# Stepwise replacements in a nanobody against LAMTOR5

The target is the vertebrate Ragulator complex protein LAMTOR5.

Target sequence: MESVLEKHLDDTMKSPGVMGVLCTDSHGLNLGSRGTLTEKHAGVVSVLAAQATQLSPDPMDVPVVCLESDNGNILIMKHSDITVAMHKVSS

Starting nanobody, numbered sequentially along the chain: EVQLQASGGGLVQAGGSLRLSCAASRSTHEILLMGWYRQAPGKQRELVASILEGGWTMYPDSVKGRFAISRDNAENTVYLQMNSLKPEDTAVYYCNTINELGRQFWGQGTQVTVSS

Here is the predicted structure of the unmutated complex.
Amino acid sequence: MESVLEKHLDDTMKSPGVMGVLCTDSHGLNLGSRGTLTEKHAGVVSVLAAQATQLSPDPMDVPVVCLESDNGNILIMKHSDITVAMHKVSS
Amino acid sequence: EVQLQASGGGLVQAGGSLRLSCAASRSTHEILLMGWYRQAPGKQRELVASILEGGWTMYPDSVKGRFAISRDNAENTVYLQMNSLKPEDTAVYYCNTINELGRQFWGQGTQVTVSS
Repeated sequence: MESVLEKHLDDTMKSPGVMGVLCTDSHGLNLGSRGTLTEKHAGVVSVLAAQATQLSPDPMDVPVVCLESDNGNILIMKHSDITVAMHKVSS
Repeated sequence: EVQLQASGGGLVQAGGSLRLSCAASRSTHEILLMGWYRQAPGKQRELVASILEGGWTMYPDSVKGRFAISRDNAENTVYLQMNSLKPEDTAVYYCNTINELGRQFWGQGTQVTVSS
């Protein structure tokens, strides 16, 4: 039986401009990845998401980390008990 | 700027259902994630449901199986179907979007009141 997470990762990669996707738990464990983001990034992604809350001036904010580069953006979003990172280029 | 218009709240008896909708105005940047949060008096705002552009839905355990999020990408509209409502679901419900640049936008909220 395919996991629901693996289906979500595959479907996310089908969205226009998505070059990579990574999902981690609150402890930095790689739950799955595709494309340009791999298990090697799971720990760094988790730490960035956790530390971003400490930089927010409003503790009620749900911060989004965006790393901009010539090769697109890496967006890191914490939702529920998971953290999702996406490498996306704009059309 | 993205402007968000939420609707569908109201008063309902426990066990009932409500459907919330939130339309996002046209924007120069694609909306990557749409979602719903709620805040009861004296409590922190909490995630209720979210949906990524590709259809990935995420729910906390408190509403899983009772609430369903969906989105219409052509209309930039997100929906929240709320079933089997309980008095503890009483809150102001806010819709939220995150665009492809990581910027967040919030609606003004709609009141949901569940009576016993």

Every structure and every change in binding described here is a prediction, not a measurement.

## Step 1

Leu101 to Ser and Gln104 to Gly, both in the binder's CDR3, are together predicted to impair binding. In the parent, Gln104 hydrogen-bonds to the backbone of target Val62 and rests against Val64, while Leu101 only grazes target Cys66, Asn73 and Leu75. The variant cannot be placed reliably. Losing the glutamine side chain is a plausible cause, although the two effects cannot be separated. The starting design remains the parent.

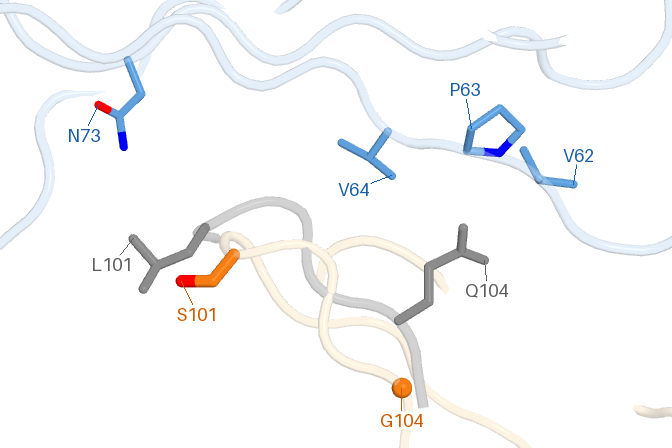
Gln104 to Gly and Leu101 to Ser, with old side chains gray, new ones orange, and target Val62, Pro63, Val64 and Asn73 blue. Dashes in these pictures mark polar contacts in a single prediction; the text goes by what most predictions agree on, which may be fewer bonds.

## Step 2

Glu30 to Asp, in CDR1, leaves predicted binding about the same. Both acids form a salt bridge with target Lys88, so the shorter side chain apparently still brings its charge close enough. The parent is kept.

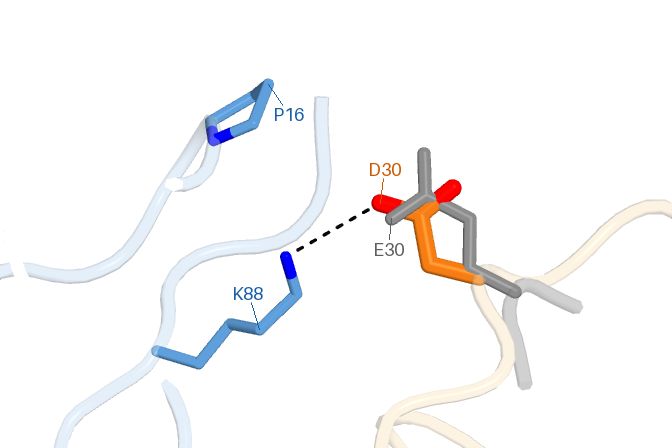
Glu30 to Asp beside target Pro16 and Lys88.

## Step 3

For Ser50 to Asn with Gly55 to Asn, both in CDR2, the predicted effect is negative. The original residues make only glancing contact, Ser50 with target His79 and Gly55 with target His8, and the variant has no dependable pose. Glycine may allow a loop shape that suits asparagine less well, but either replacement could be responsible. The pair is dropped.

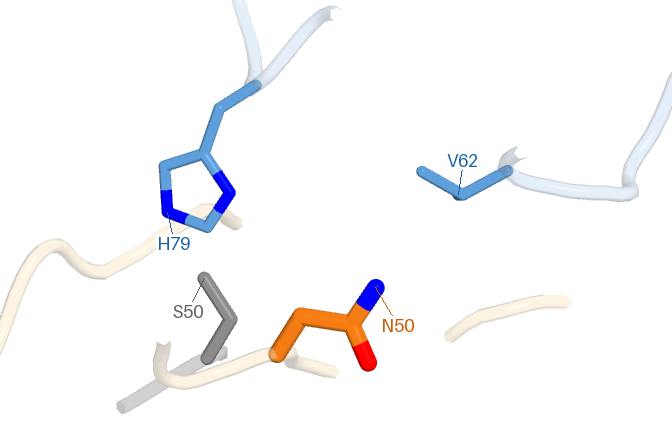
Ser50 to Asn near target Val62 and His79.

## Step 4

Leu32 to Phe in CDR1 and Gly102 to Leu in CDR3 have a roughly neutral predicted effect. Phe32 keeps the leucine's contacts with target Leu75, Met77 and Met86, exchanging Lys88 for Val64. Leu102 lies against target Val64 and Cys66, where glycine offered little.

The binder also shifts. Among other rearrangements, its Glu30 gives up the salt bridge to target Lys88 and meets Pro16, and its Tyr37 leaves target Val62. Gains and losses seem to cancel, and the parent stays.

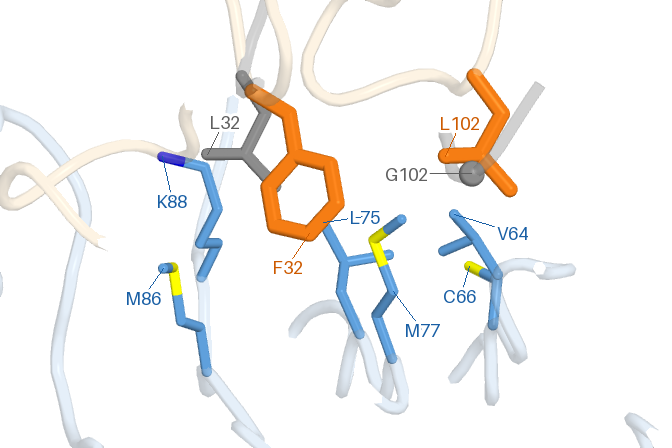
Leu32 to Phe and Gly102 to Leu among target Val64, Cys66, Leu75, Met77, Met86 and Lys88.

## Step 5

Trp56 to Ile with Met58 to Thr, both in CDR2, is predicted to impair binding. The parent's Trp56 spans target helix residues Leu5, His8 and Leu9 and strand residues Cys23 and Val84, while Met58 covers target Ile82. No reliable pose emerges for the variant. The smaller side chains probably cover this largely hydrophobic patch poorly, and neither is retained.

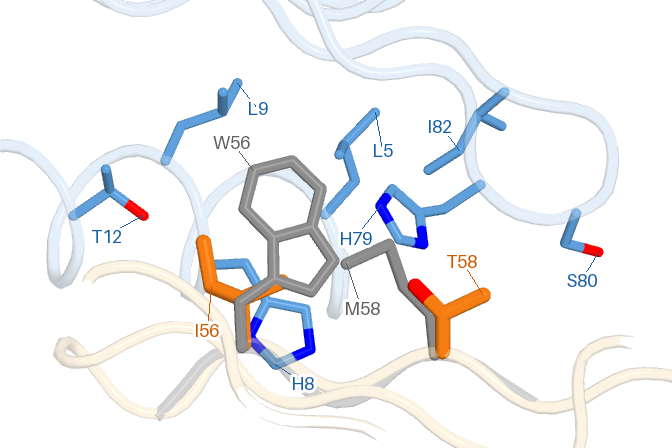
Trp56 to Ile and Met58 to Thr, laid onto the parent's pose, with target Leu5, His8, Leu9 and Ile82.

## Step 6

Ser50 to Gln has a strongly negative predicted effect. Serine only brushes target His79, so there is little contact to lose, yet the variant's placement becomes uncertain. Glutamine may be too long for the space beside that histidine. The parent is unchanged.

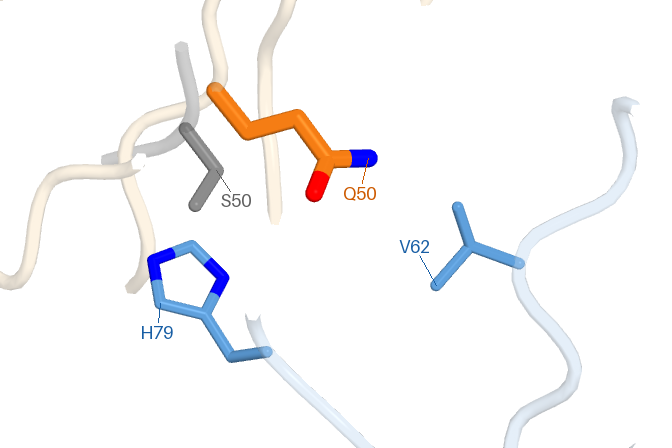
Ser50 to Gln near target Val62 and His79.

## Step 7

Trp56 to Phe is predicted to impair binding severely. The tryptophan's packing against target Leu5, His8, Leu9, Cys23 and Val84 gives way to a model with no trustworthy pose. An aromatic ring alone therefore seems insufficient, and the site probably needs the size and shape of the indole. Trp56 stays.

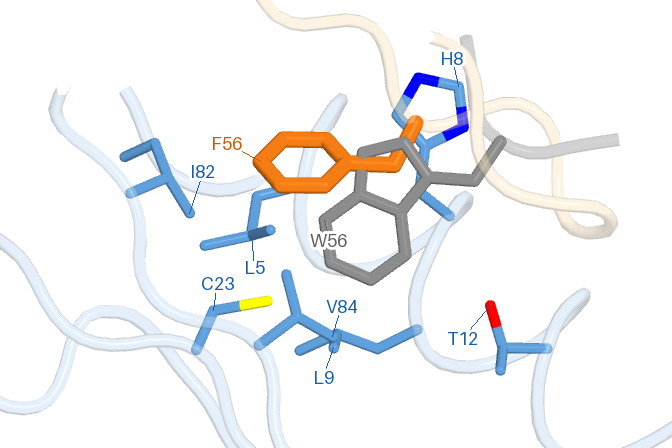
Trp56 to Phe among target Leu5, His8, Leu9, Cys23 and Val84.

## Step 8

Met58 to Ile is predicted to improve binding. Isoleucine keeps the contact with target Ile82 and adds one with His79, suggesting that a branched, less flexible hydrophobic group fits well here. Binder Asp61 comes close to the like-charged target Asp81, but any repulsion appears to be outweighed. This variant becomes the parent.

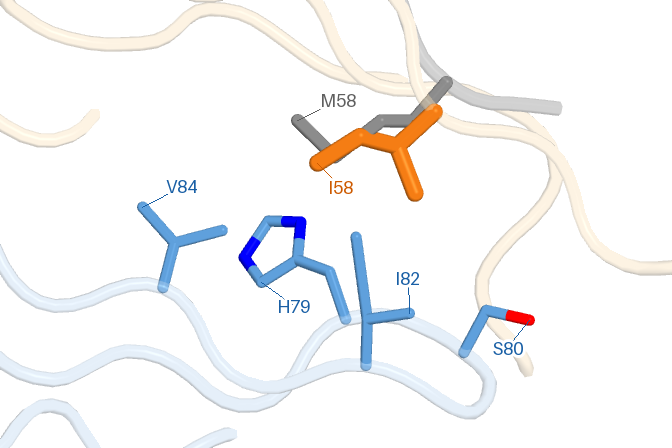
Met58 to Ile beside target His79, Ser80, Ile82 and Val84.

## Step 9

The predicted effect of Trp56 to Thr in CDR2 with Asn99 to Tyr in CDR3 is strongly negative. Asn99 scarcely reaches target Leu75, whereas Trp56 fills the patch between the target's helix and strands. The variant has no credible placement. Step 7 suggests that losing tryptophan could suffice, though the bulky tyrosine may contribute. Both replacements are discarded.

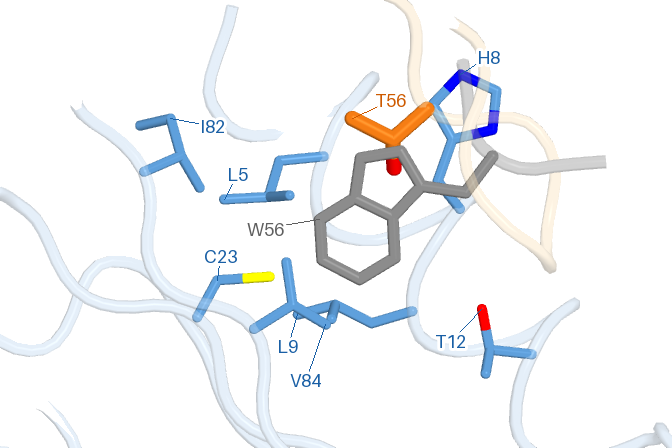
Trp56 to Thr among target Leu5, His8, Leu9, Cys23 and Val84.

## Step 10

Glu53 to Thr, in CDR2, is predicted to improve binding greatly. Glutamate touches target Ser15 and forms a salt bridge with Lys88. Threonine instead hydrogen-bonds to Ser15 and nestles against both it and Met86.

Binder Gly54 gains a backbone hydrogen bond to target Ser15, and binder Glu100 gains one to target Asn73, plus a salt bridge with Lys88. Binder Leu32 and Leu47 lose touch with target Leu75 and Ser80, respectively. The shorter residue may let CDR2 settle against the target while another acid takes over at the lysine. Thr53 is carried forward.

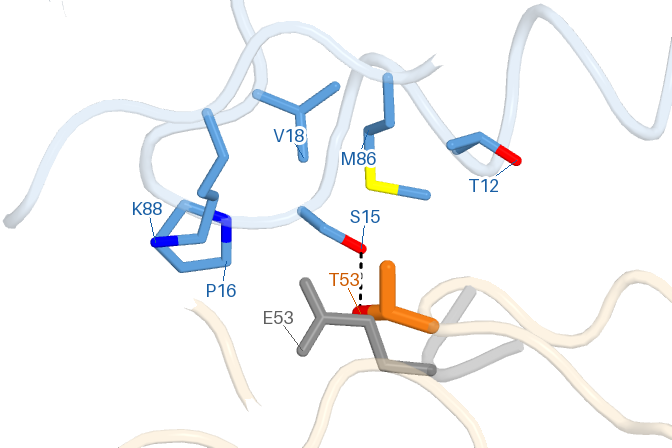
Glu53 to Thr with target Ser15, Pro16, Met86 and Lys88.

## Step 11

Glu30 to Asp with Leu32 to Ile, both in CDR1, has a positive predicted effect. Asp30 preserves the salt bridge to target Lys88, lies against that residue and adds a hydrogen bond to Ser91. Leu32 in this parent contacts only target Lys88, while Ile32 also reaches the hydrophobic Leu75, Met77 and Met86.

Asp30 was neutral in step 2, but in a different parent, so the gain cannot be assigned to isoleucine alone. Both replacements enter the parent.

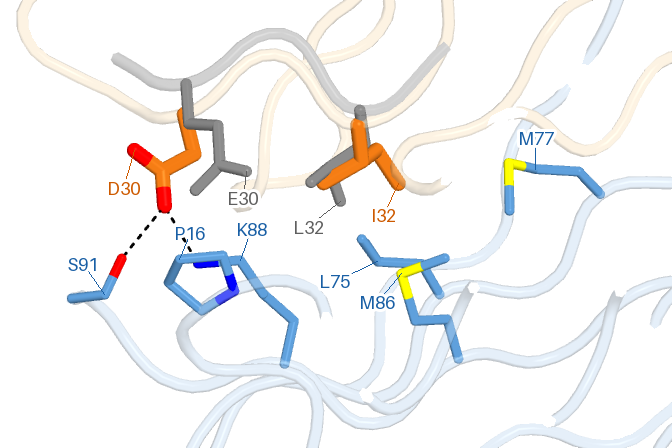
Leu32 to Ile and Glu30 to Asp with target Leu75, Met77, Met86, Lys88 and Ser91.

## Step 12

Ser50 to Asn in CDR2 and Leu101 to Phe in CDR3 are together predicted to improve binding. Ser50 by now hydrogen-bonds to target His79, and asparagine does likewise. Phe101 rests on target Asn73, which leucine only skimmed. Binder Glu100 gains a hydrogen bond to target Ser90 but loses its packing on Lys88, and binder Ile32 and Leu33 part from target Met77 and His79, respectively.

The broad ring may seat CDR3 better, though its share is not isolated. Asn50 is tolerated here, which casts some suspicion on Gly55 to Asn in step 3. The pair is kept.

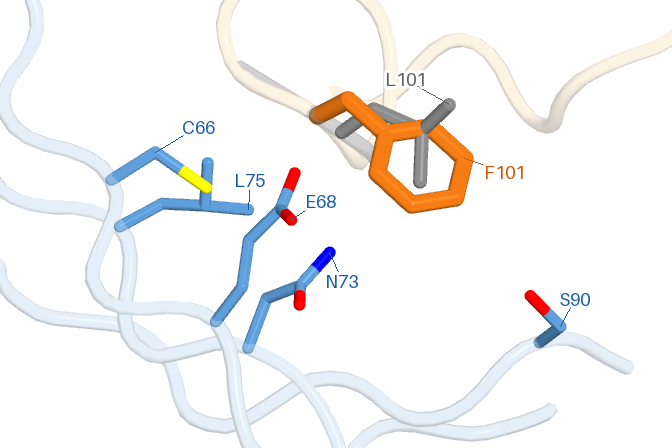
Leu101 to Phe near target Cys66, Glu68, Asn73, Leu75 and Ser90.

## Step 13

Gly102 to Phe, in CDR3, is predicted to impair binding sharply. Glycine sits just within reach of target Val64 and Leu75, and the variant cannot be positioned with confidence. Since leucine was accommodated in the shifted pose of step 4, the trouble may be fitting a large, rigid ring into the present arrangement. The parent stands.

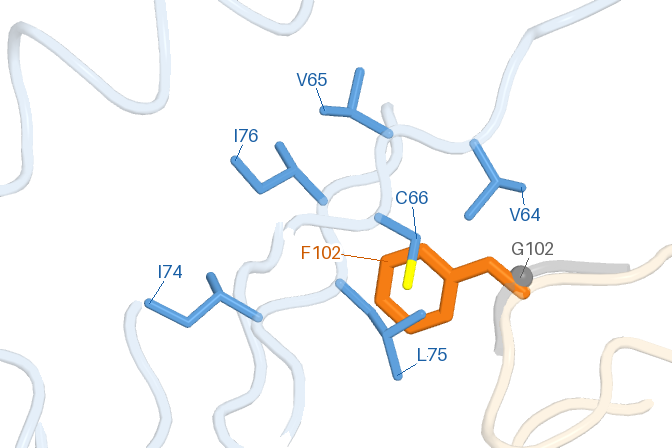
Gly102 to Phe, laid onto the parent's pose, with target Val64, Cys66 and Leu75.

## Step 14

For Ile58 to Val in CDR2 with Gly102 to Ser in CDR3, the predicted effect is strongly negative. Val58 keeps target His79 but trades Ile82 for Ser80, and Ser102 meets target Val64 more fully than glycine did.

Binder Asn50 and Thr53 lose their hydrogen bonds to target His79 and Ser15, respectively. New contacts from binder Leu52 to target Met77 and Met86, and from the binder's Gly54 backbone to target His8, apparently fail to compensate. Which replacement causes the disturbance is unresolved, and neither is adopted.

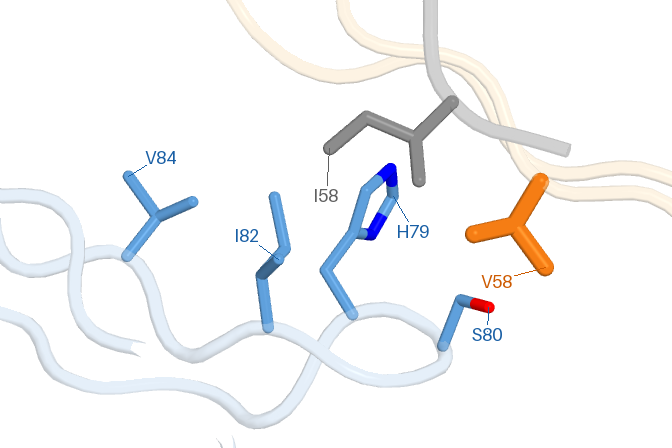
Ile58 to Val beside target His79, Ser80, Ile82 and Val84.

## Step 15

Glu100 to Ile, in CDR3, is predicted to impair binding greatly. The glutamate forms a salt bridge with target Lys88, a hydrogen bond with Ser90 and a backbone hydrogen bond with Asn73. The variant yields no reliable pose, probably because a hydrocarbon side chain cannot replace the carboxylate's polar interactions. Glu100 is retained.

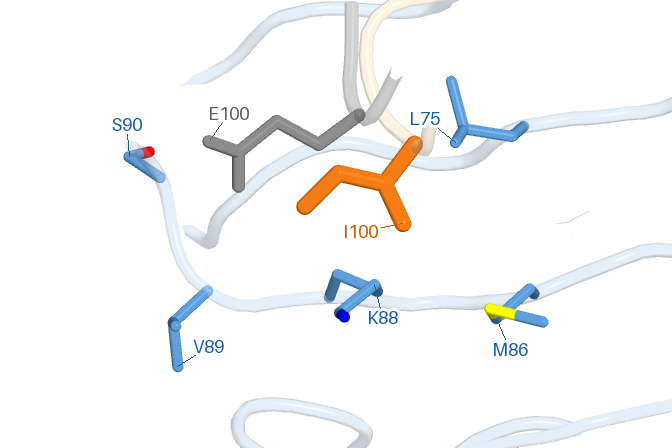
Glu100 to Ile near target Leu75, Met86, Lys88 and Ser90.

## Step 16

Phe101 to Tyr, in CDR3, makes little difference to predicted binding. Either ring lies against target Asn73, and tyrosine adds a hydrogen bond to Ser90. That bond may only repay the cost of taking the hydroxyl out of water. The parent keeps Phe101.

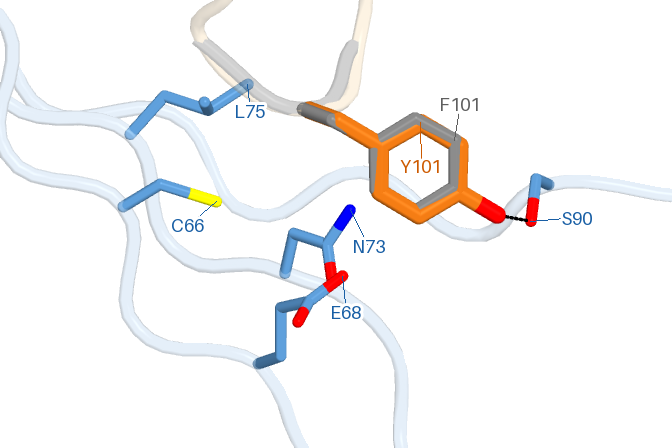
Phe101 to Tyr near target Cys66, Glu68, Asn73 and Ser90.

## Step 17

Glu100 to Met with Gly102 to Arg, both in CDR3, has a large negative predicted effect. The variant's position on the target is uncertain. Methionine cannot reproduce glutamate's salt bridge to target Lys88, and arginine brings bulk and charge where glycine grazed the nonpolar target Val64 and Leu75. Either could account for the result, and both are left behind.

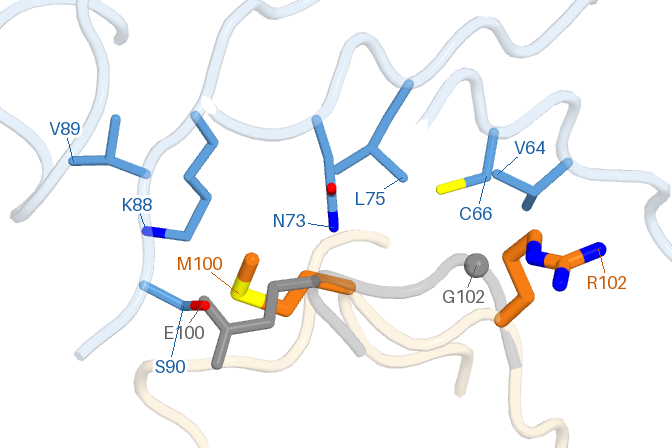
Glu100 to Met and Gly102 to Arg with target Val64, Asn73, Leu75, Lys88 and Ser90.

## Step 18

Glu100 to Val is predicted to impair binding severely. Again no dependable pose results. As with isoleucine, the likely cause is the loss of the carboxylate that engages target Lys88 and Ser90, although branching near the backbone may also strain CDR3. The parent is unchanged.

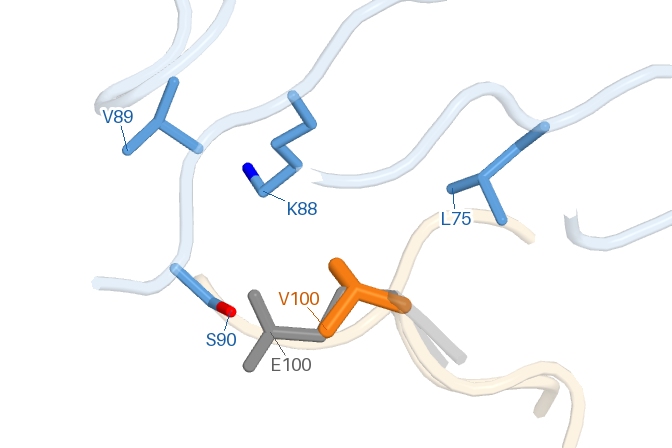
Glu100 to Val near target Leu75, Lys88, Val89 and Ser90.

## What LAMTOR5 wants from a binder

The best design is the one from step 12, which is predicted to bind far better than the start. It carries Glu30 to Asp, Leu32 to Ile, Ser50 to Asn, Glu53 to Thr, Met58 to Ile and Leu101 to Phe.

Final sequence: EVQLQASGGGLVQAGGSLRLSCAASRSTHDIILMGWYRQAPGKQRELVANILTGGWTIYPDSVKGRFAISRDNAENTVYLQMNSLKPEDTAVYYCNTINEFGRQFWGQGTQVTVSS

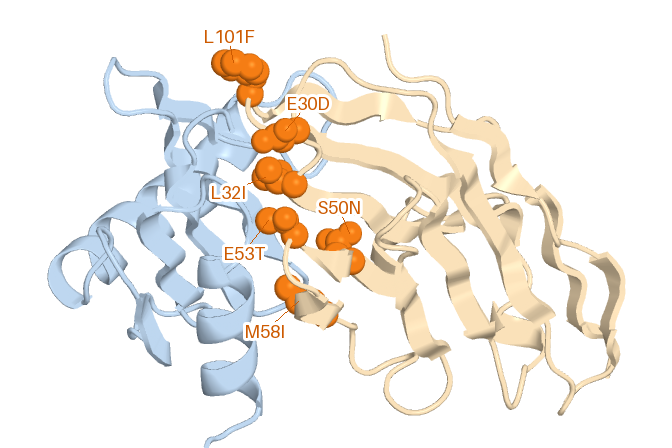
The final complex, with the target pale blue, the binder pale orange and side chains that differ from the start as orange spheres.

The predictions favor well-fitted hydrophobic side chains on the binder: tryptophan at 56 between the target's helix and strands, isoleucine at 58 against target His79 and Ile82, and a nonpolar residue such as isoleucine at 32 beside target Leu75 and Met86. Phenylalanine and tyrosine serve about equally at 101, against target Asn73.

Around these, they favor acids at binder positions 30 and 100 to pair with target Lys88, and a short polar threonine at 53 for target Ser15. Serine or asparagine at 50 can hydrogen-bond to target His79, and Gln104 keeps its link to the backbone of target Val62.

They argue against shrinking binder Trp56, making position 100 hydrophobic, lengthening 50 to glutamine or placing phenylalanine at 102, where glycine remains the safest choice. An added contact is not necessarily a predicted gain, especially when existing hydrogen bonds or salt bridges are lost along the way.